The target is a methyltransferase from Thermococcus chitonophagus; the chain shown may be one domain of it: MARKLAQTVMIVEPVPSGNEAYLRFAELWRKAMTSIGRYEVYQLPEYWWRLAKEAGFNITLKKIIRWNSYVPSEVLMNMGEETVKEWKELGVHKEIIEEFKEFLKEKPKMKWSDIAVIVASRA
The starting binder is a minibinder of 64 residues: MRFEAEFIARVGDISLYHVFISNGNEILILVSDDGEHLIVQSNALPKDIDRAIEVAKEEHRRLN

The predicted pose of the binder on its target:
């Protein structure tokens, strides 16, 4: 029954959390996306719960995956290099790319955000 | 070094796994029944990524 399968969704989204280093990273990411006309908006889990309920879904799972470890410097630098490459290809302003590189040079102790997982289905 | 996958949720043919690595690193991976995957969030070392993906896929096969 294709209709039943199409009526269950999983939402996996970052929670606006994380430490100070992550908030700086997230702000740089937002600036980069805005400079090329893209919008990324972090929402509290309650926003996603409300949106699902307004669309007629029943929430069957609500979980926050707590992210407990710091990003290792090697992982941060590798991600940083790939991000700079992608931002240059997308046309992100050079000033923002340089600001991001300066952030990476500080080798900040960054934690990713927690992740909200919501599963919802329509009766 | 030890890798353990925790099942989080399944919708359709796609499941979400949280993989813990004994060095304290972690990775969140979507796995589909047809063997595709998508990394949602990770602080796993580059050298550990392939093993983490395989562990998630092994758990996916075990559960499904």
């Amino acid at each position: 029954m294709a209709r039943k399968l199409a009526q269950t969704v999983m939402i996996v989204e970052p929670v606006p959390s994380g430490n100070e280093a992550y908030l700086r990273f997230a702000e740089l990411w937002r600036k980069a996306m805005t400079s090329i006309g893209r919008y990324e908006v972090y929402q509290l889990p309650e926003y996603w719960w409300r949106l699902a309920k307004e669309a007629g879904f029943n929430i069957t799972l609500k979980k926050i995956i707590r992210w407990n470890s710091y990003v290792p410097s090697e992982v941060l630098m590798n991600m940083g290099e790939e991000t700079v490459k992608e931002w240059k290809e997308l046309g992100v302003h050079k000033e923002i790319i340089e600001e991001f590189k300066e952030f990476l040079k500080e080798k900040p102790k960054m934690k990713w955000s927690d992740i909200a997982v919501i599963v919802a289905s329509r009766a | 070094m030890r890798f353990e996958a925790e099942f989080i949720a399944r919708v359709g043919d796609i499941s979400l796994y949280h993989v813990f690595i004994s060095n304290g690193n972690e990775i969140l991976i979507l796995v589909s029944d047809d063997g595709e995957h998508l990394i949602v969030q990770s602080n796993a070392l580059p050298k550990d990524i392939d093993r983490a993906i395989e562990v998630a896929k092994e758990e996916h096969r075990r559960l499904n």

The binder sits against a patch of the target built from three kinds of surface. Strands supply a mostly greasy floor: Thr8, Val9, Met10, Val12, Leu61, Ile65, Ile115, Val117 and Val119, with Lys63 adding a positive charge. Loops supply Arg66 through Pro72, plus Trp112. A helix supplies Glu74, Val75 and Asn78.

In the starting design, the binder's Ile8, Ala9, Val11, Leu16 and Leu28 cover the strand floor, and its Glu6 forms a salt bridge with target Lys63. Binder Glu26 lies on target Trp67 and hydrogen-bonds to Asn68 and Ser69. Binder Asn43, Leu45 and Pro46 reach the far loop and the helix.

No laboratory measurements stand behind this text: the structures and the effects on binding are all computational predictions. Each step edits the parent, meaning the best design so far.

What happens if Asn43 to Thr is made in the loop after the binder's fourth strand? The edit ranks better, and the result becomes the new parent. Asn43 hydrogen-bonds to Ser69 and to the backbone of Ser69 and Tyr70, while touching Val71 and Pro72. Thr43 keeps a hydrogen bond to Ser69, gives up those to the backbone, and now also rests against Trp67, Ser69 and Tyr70. A likely reason is that Thr pairs a hydroxyl with a methyl group, which suits a loop that is part polar, part greasy.

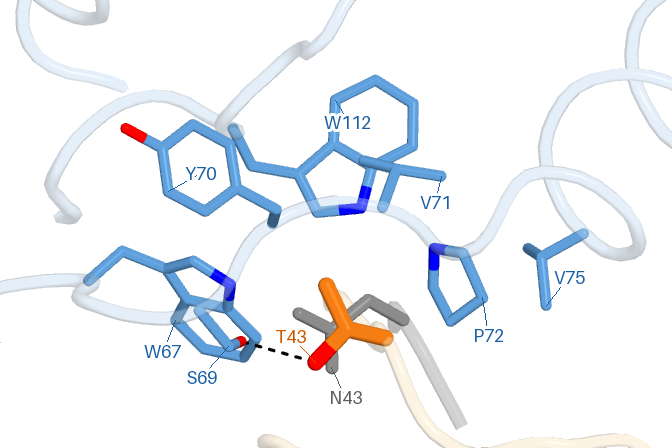
Asn43 to Thr, with the old side chain gray, the new one orange, and target residues including Trp67, Ser69, Tyr70 and Pro72 in blue. The close-ups each come from a single predicted structure, whose polar contacts are dashed; some don't hold up in repeat predictions, and the text doesn't count them.

What do three edits on the third strand do together: Gly24 to Ser, Glu26 to Lys and Ile27 to Glu? The trio ranks far worse, and the parent stays. In the parent, Glu26 does most of the work here, through Trp67, Asn68 and Ser69, while Gly24 and Ile27 make only slight contact. The model finds no reliable placement for the variant, so its contacts cannot be compared. Reversing the charge at position 26 may contribute, but the edits are not separated.

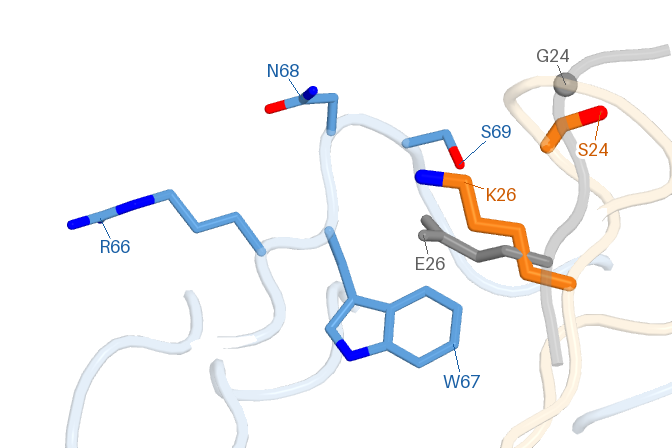
Gly24 to Ser and Glu26 to Lys, shown near target residues Arg66, Trp67, Asn68 and Ser69.

Can the small Ser42, on the fourth strand, become a long, charged residue through Ser42 to Glu? Predicted binding is reduced, and the parent stays. The backbone at position 42 hydrogen-bonds to target Trp112 both before and after the edit, so the listed contacts do not explain the drop. The extra size and charge of Glu may simply be unwelcome here.

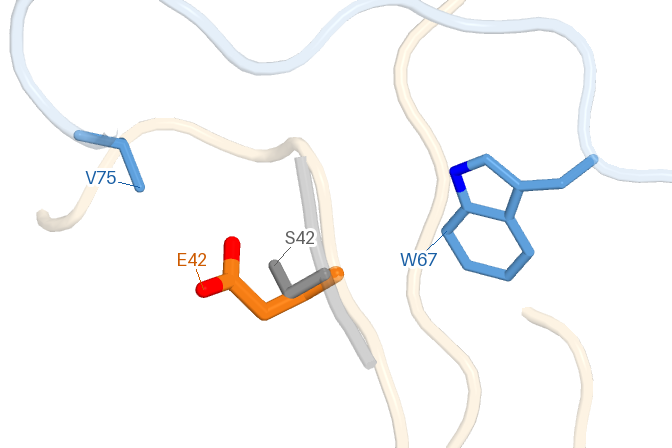
Ser42 to Glu, shown with target residues Trp67 and Val75.

How do three edits spread across the interface fare together: Val11 to Ala on the first strand, His18 to Phe on the second, and Leu45 to Tyr in the loop? The set is expected to enhance affinity, and it becomes the new parent. Ala11 still touches Thr8, Val9 and Met10 but loses Val119. Phe18 covers both Ile65 and Trp67, where His18 covers only Ile65. Tyr45 keeps Pro72 and adds Glu74. The salt bridge from Glu6 to Lys63 disappears, so the gain does not depend on it. Broader aromatic cover may help, though this step alone cannot say which edit matters.

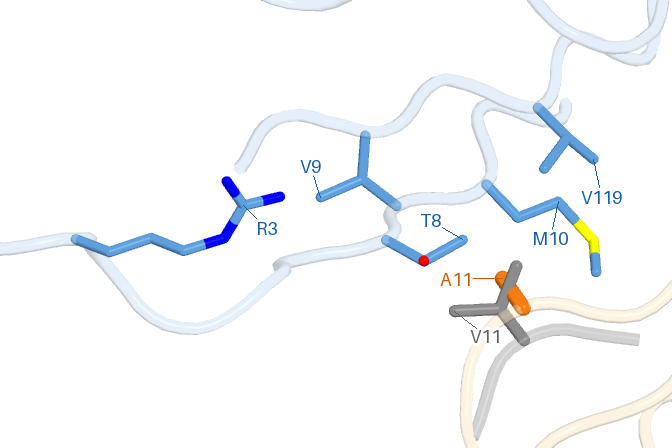
Val11 to Ala, shown among target residues Thr8, Val9, Met10 and Val119.

What if Ile21 to Thr, Glu26 to Gln and Tyr45 to Pro are combined? The combination ranks lower than the parent, which stays. Ile21 has no steady contact with the target, before or after. Gln26 still lies on Trp67 and Asn68, but its hydrogen bonds now go to the backbone of Arg66 and Asn68, and those to Ser69 are gone. Pro45 exchanges Pro72 and Glu74 for Val75, and Thr43 loses its hydrogen bond to Ser69. Losing the negative charge at position 26 is one possible cause, but the change at 45 is another.

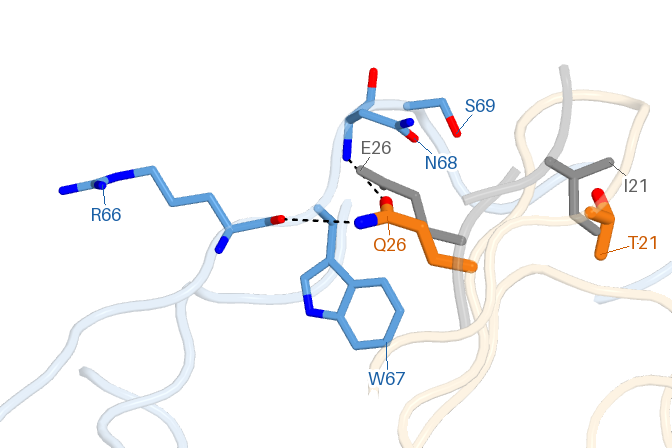
Ile21 to Thr and Glu26 to Gln, shown with target residues Arg66, Trp67, Asn68 and Ser69.

Does position 18 care which ring it carries, if Phe18 to His is made alone? Predicted binding is essentially unchanged, and the parent stays. Both side chains lie on Ile65 and Trp67. Since both are flat and aromatic, either can probably cover this spot. It also follows that Phe18 by itself is unlikely to account for the earlier gain made alongside Ala11 and Tyr45.

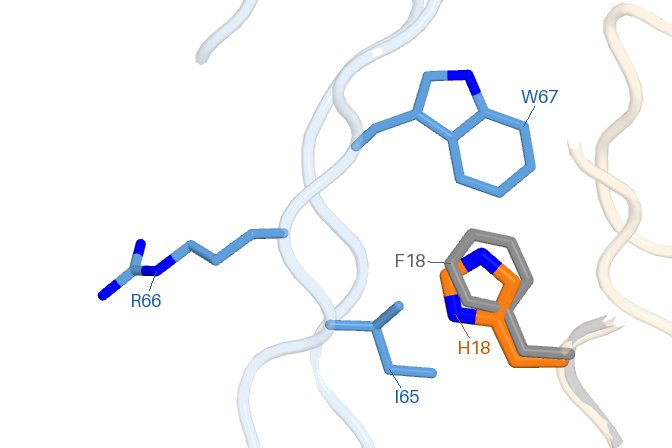
Phe18 to His, shown with target residues Ile65, Arg66 and Trp67.

And if the ring is removed altogether, with Phe18 to Asn? This edit is predicted to impair binding, and the parent stays. Asn18 only grazes Ile65 and Trp67, which Phe18 covers well. Gln41 picks up contact with Ile115 and a hydrogen bond to the backbone of Ser113, yet the design still ranks lower. Asn is smaller and more polar, which probably leaves the greasy surface poorly covered.

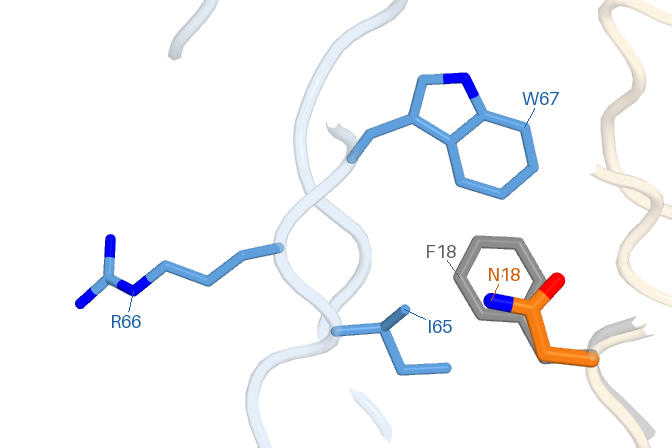
Phe18 to Asn, shown with target residues Ile65, Arg66 and Trp67.

What does a mixed set do: Arg10 to Leu on the first strand, Phe18 to Leu on the second and Glu26 to Lys on the third? Together they rank worse, and the parent stays. Leu10, like Arg10, makes only light contact. Leu18 keeps Trp67 but loses Ile65. Lys26 still lies on Trp67, but it hydrogen-bonds to the backbone of Arg66 and no longer to Asn68 or Ser69. The salt bridge from Glu6 to Lys63 returns without rescuing the design. The swapped charge at position 26 is a plausible cause, not an isolated one.

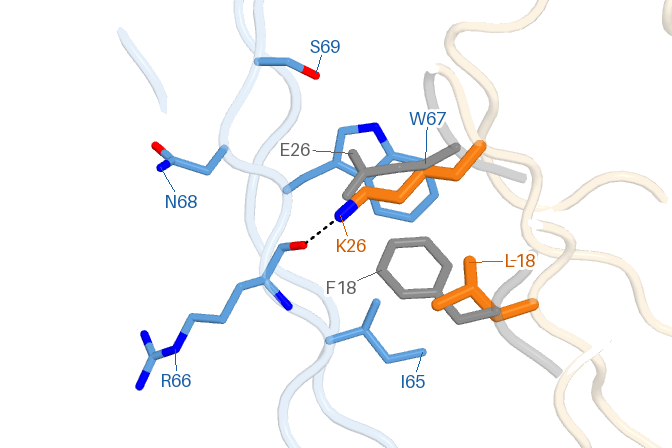
Phe18 to Leu and Glu26 to Lys, shown with target residues Ile65, Trp67, Asn68 and Ser69.

How does the interface take Phe18 to Tyr, Leu28 to Pro and Ser42 to Asp at once? The trio ranks far worse, and the parent stays. In the parent, Leu28 sits in the third strand against Ile65, Trp67 and Ile115, beside the area covered by Phe18. No trustworthy pose emerges for the variant. Proline fits poorly within strands, so Leu28 to Pro is a reasonable suspect, but the step does not isolate it.

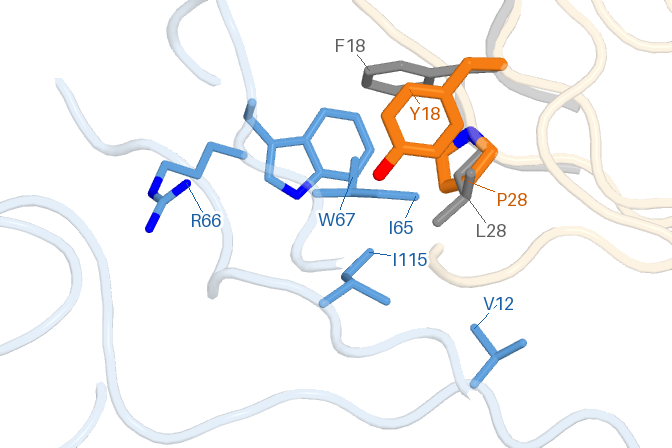
Phe18 to Tyr and Leu28 to Pro, shown with target residues Val12, Ile65, Trp67 and Ile115.

Does Leu30 to Arg matter, on the third strand? Predicted binding is about the same, and the parent stays. Leu30 makes only slight contact with Met10, and Arg30 makes no steady contact at all. With so little at stake in the parent, a large change of character probably costs little.

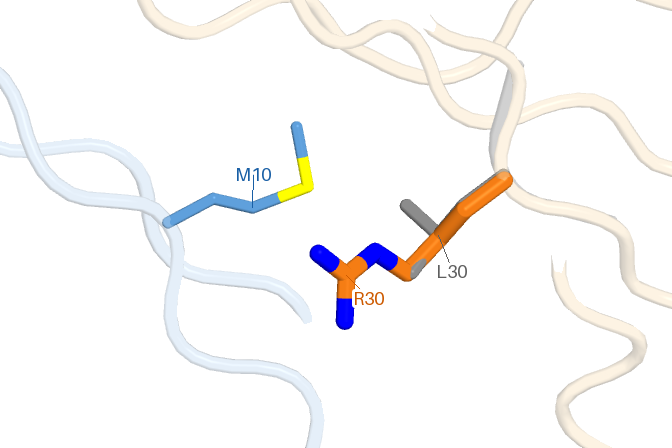
Leu30 to Arg, shown with target residue Met10.

What if Ala11 to Val is made alone, restoring the starting residue on the first strand? The edit ranks worse, and the parent stays. Val11 regains Val119, keeps Thr8 and Met10, and loses Val9. This is a clean test: Ala is favored over Val here, in the setting of the current parent. The contacts do not settle why, though the smaller side chain may simply fit better.

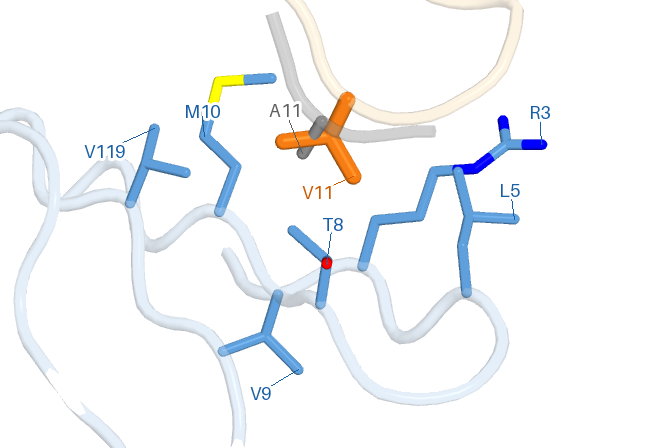
Ala11 to Val, shown with target residues Thr8, Val9, Met10 and Val119.

Can the greasy core be rearranged with Ile8 to Val, Ala9 to Leu and Leu16 to Glu? The set is expected to reduce affinity by a wide margin, and the parent stays. In the parent, Ile8 lies on Ile65, Ala9 on Met10 and Leu61, and Leu16 on Met10 and Val117. The variant has no dependable pose to compare. Putting a charge at position 16, among greasy neighbors, is a likely problem, although three edits share the result.

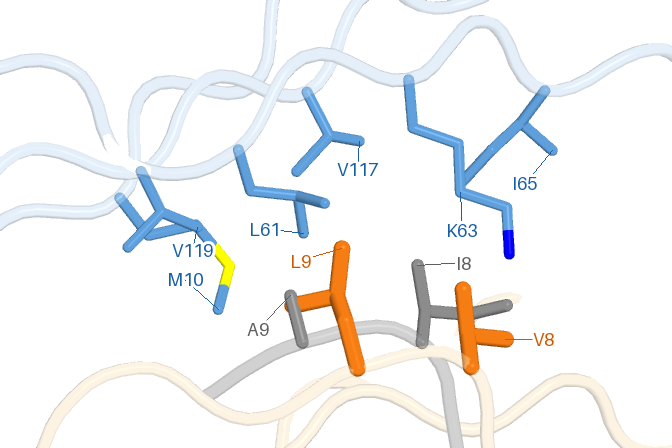
Ile8 to Val and Ala9 to Leu, shown with target residues Met10, Leu61, Lys63 and Ile65.

Could a large aromatic serve at position 26, with Glu26 to Trp alone? Predicted binding is reduced sharply, and the parent stays. Glu26 lies on Trp67 and Asn68 and hydrogen-bonds to both Asn68 and Ser69, including their backbone. The modelled complex with Trp26 is not reliable enough to read contacts from. Trp is bulky and has no negative charge, so it probably cannot replace what Glu does here.

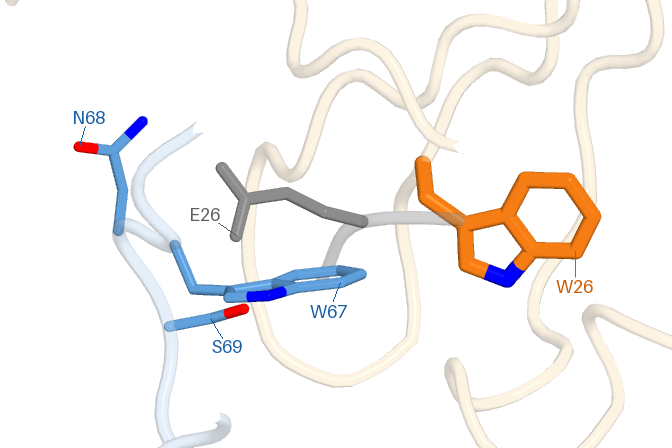
Glu26 to Trp, laid onto the earlier design's pose, with target residues Trp67, Asn68 and Ser69.

What do three Phe residues do together: Leu28 to Phe, Ser42 to Phe and Pro46 to Phe? The trio ranks far lower, and the parent stays. In the parent, Leu28 covers Ile65, Trp67 and Ile115, the backbone of Ser42 bonds to Trp112, and Pro46 lightly touches the target's helix. Again the prediction gives no firm pose. Added bulk at several points may be too much, but no single edit can be blamed.

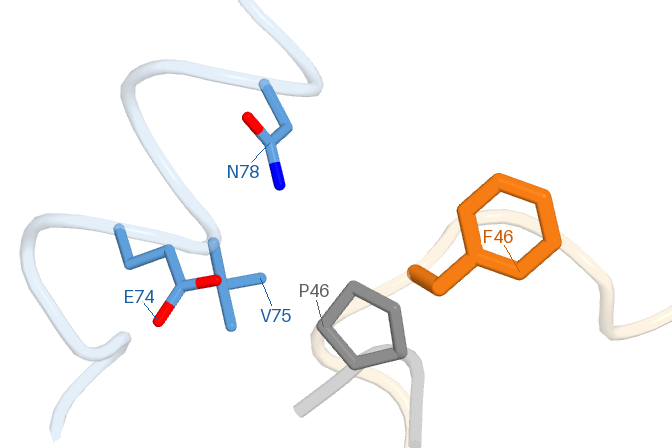
Pro46 to Phe, laid onto the earlier design's pose, with target residues Glu74, Val75 and Asn78.

How do Ala11 to Val, Phe18 to His and Arg62 to Glu behave as a set? They rank worse, and the parent stays. Val11 keeps all of Ala11's contacts and adds Val119, so extra contact does not bring a better rank. His18 keeps Ile65 but loses Trp67, and position 62, in the binder's helix, has no steady contact in either form. The result agrees with the poorer rank of Val11 when tested alone, and its larger size may again be the cost.

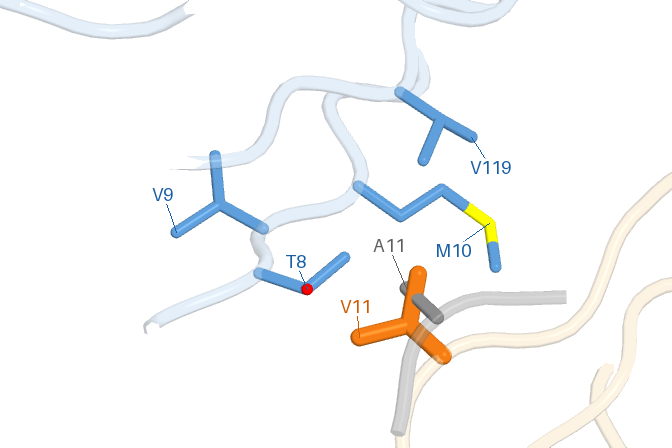
Ala11 to Val, shown with target residues Thr8, Val9, Met10 and Val119.

What does a positive charge do in the middle of the second strand, with Leu16 to Arg alone? The edit ranks far worse, and the parent stays. Leu16 lies on Met10 and Val117, and the variant yields no pose worth trusting. A long, charged side chain probably has no good partner on this greasy floor.

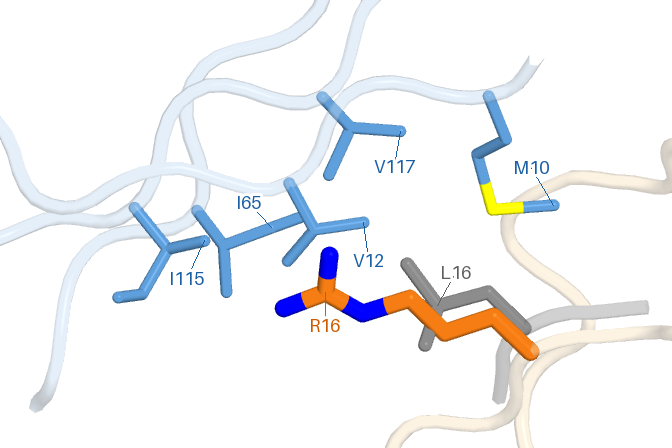
Leu16 to Arg, shown with target residues Met10, Val12, Ile115 and Val117.

The best design overall is therefore the parent set by the step that brought in Ala11, Phe18 and Tyr45, on top of Thr43. It ranks far better than the starting design: MRFEAEFIARAGDISLYFVFISNGNEILILVSDDGEHLIVQSTAYPKDIDRAIEVAKEEHRRLN

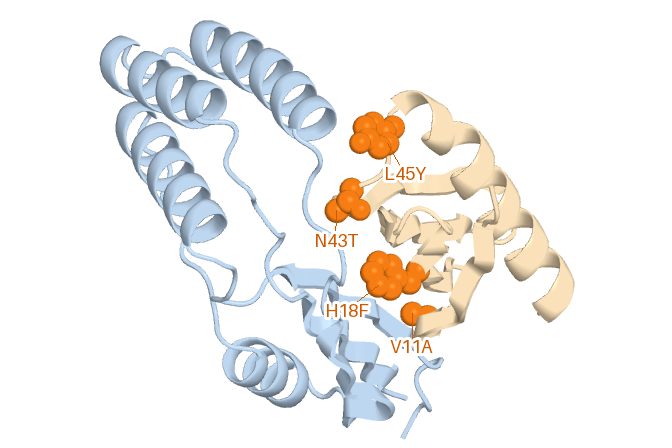
The whole final complex, with the target pale blue, the binder pale orange, and the side chains that differ from the start as orange spheres.

For this target, the predictions favor a greasy center with a polar, negatively charged edge. Position 16 should stay greasy: Arg alone ranks far worse, and so does a set containing Glu. Leu28 is best left in place, though Pro and Phe were tried there only in company. The same caution covers Ile8 and Ala9, which were edited once, together with Leu16.

Position 11 favors the small Ala over Val. Position 18 favors an aromatic ring, with Phe and His about equal when compared directly and Asn worse. At position 26, keep Glu for the loop at Trp67, Asn68 and Ser69: Trp alone ranks far worse, and every set containing Lys or Gln ranks lower too. Position 42 favors small Ser, with Glu worse by itself.

In the loop, Thr43 is favored over Asn. Tyr45 belongs to the best design, but its own share of the gain is untested. Position 30 tolerates change. Above all, avoid placing charge on the greasy floor, and do not assume that more contacts mean stronger predicted binding.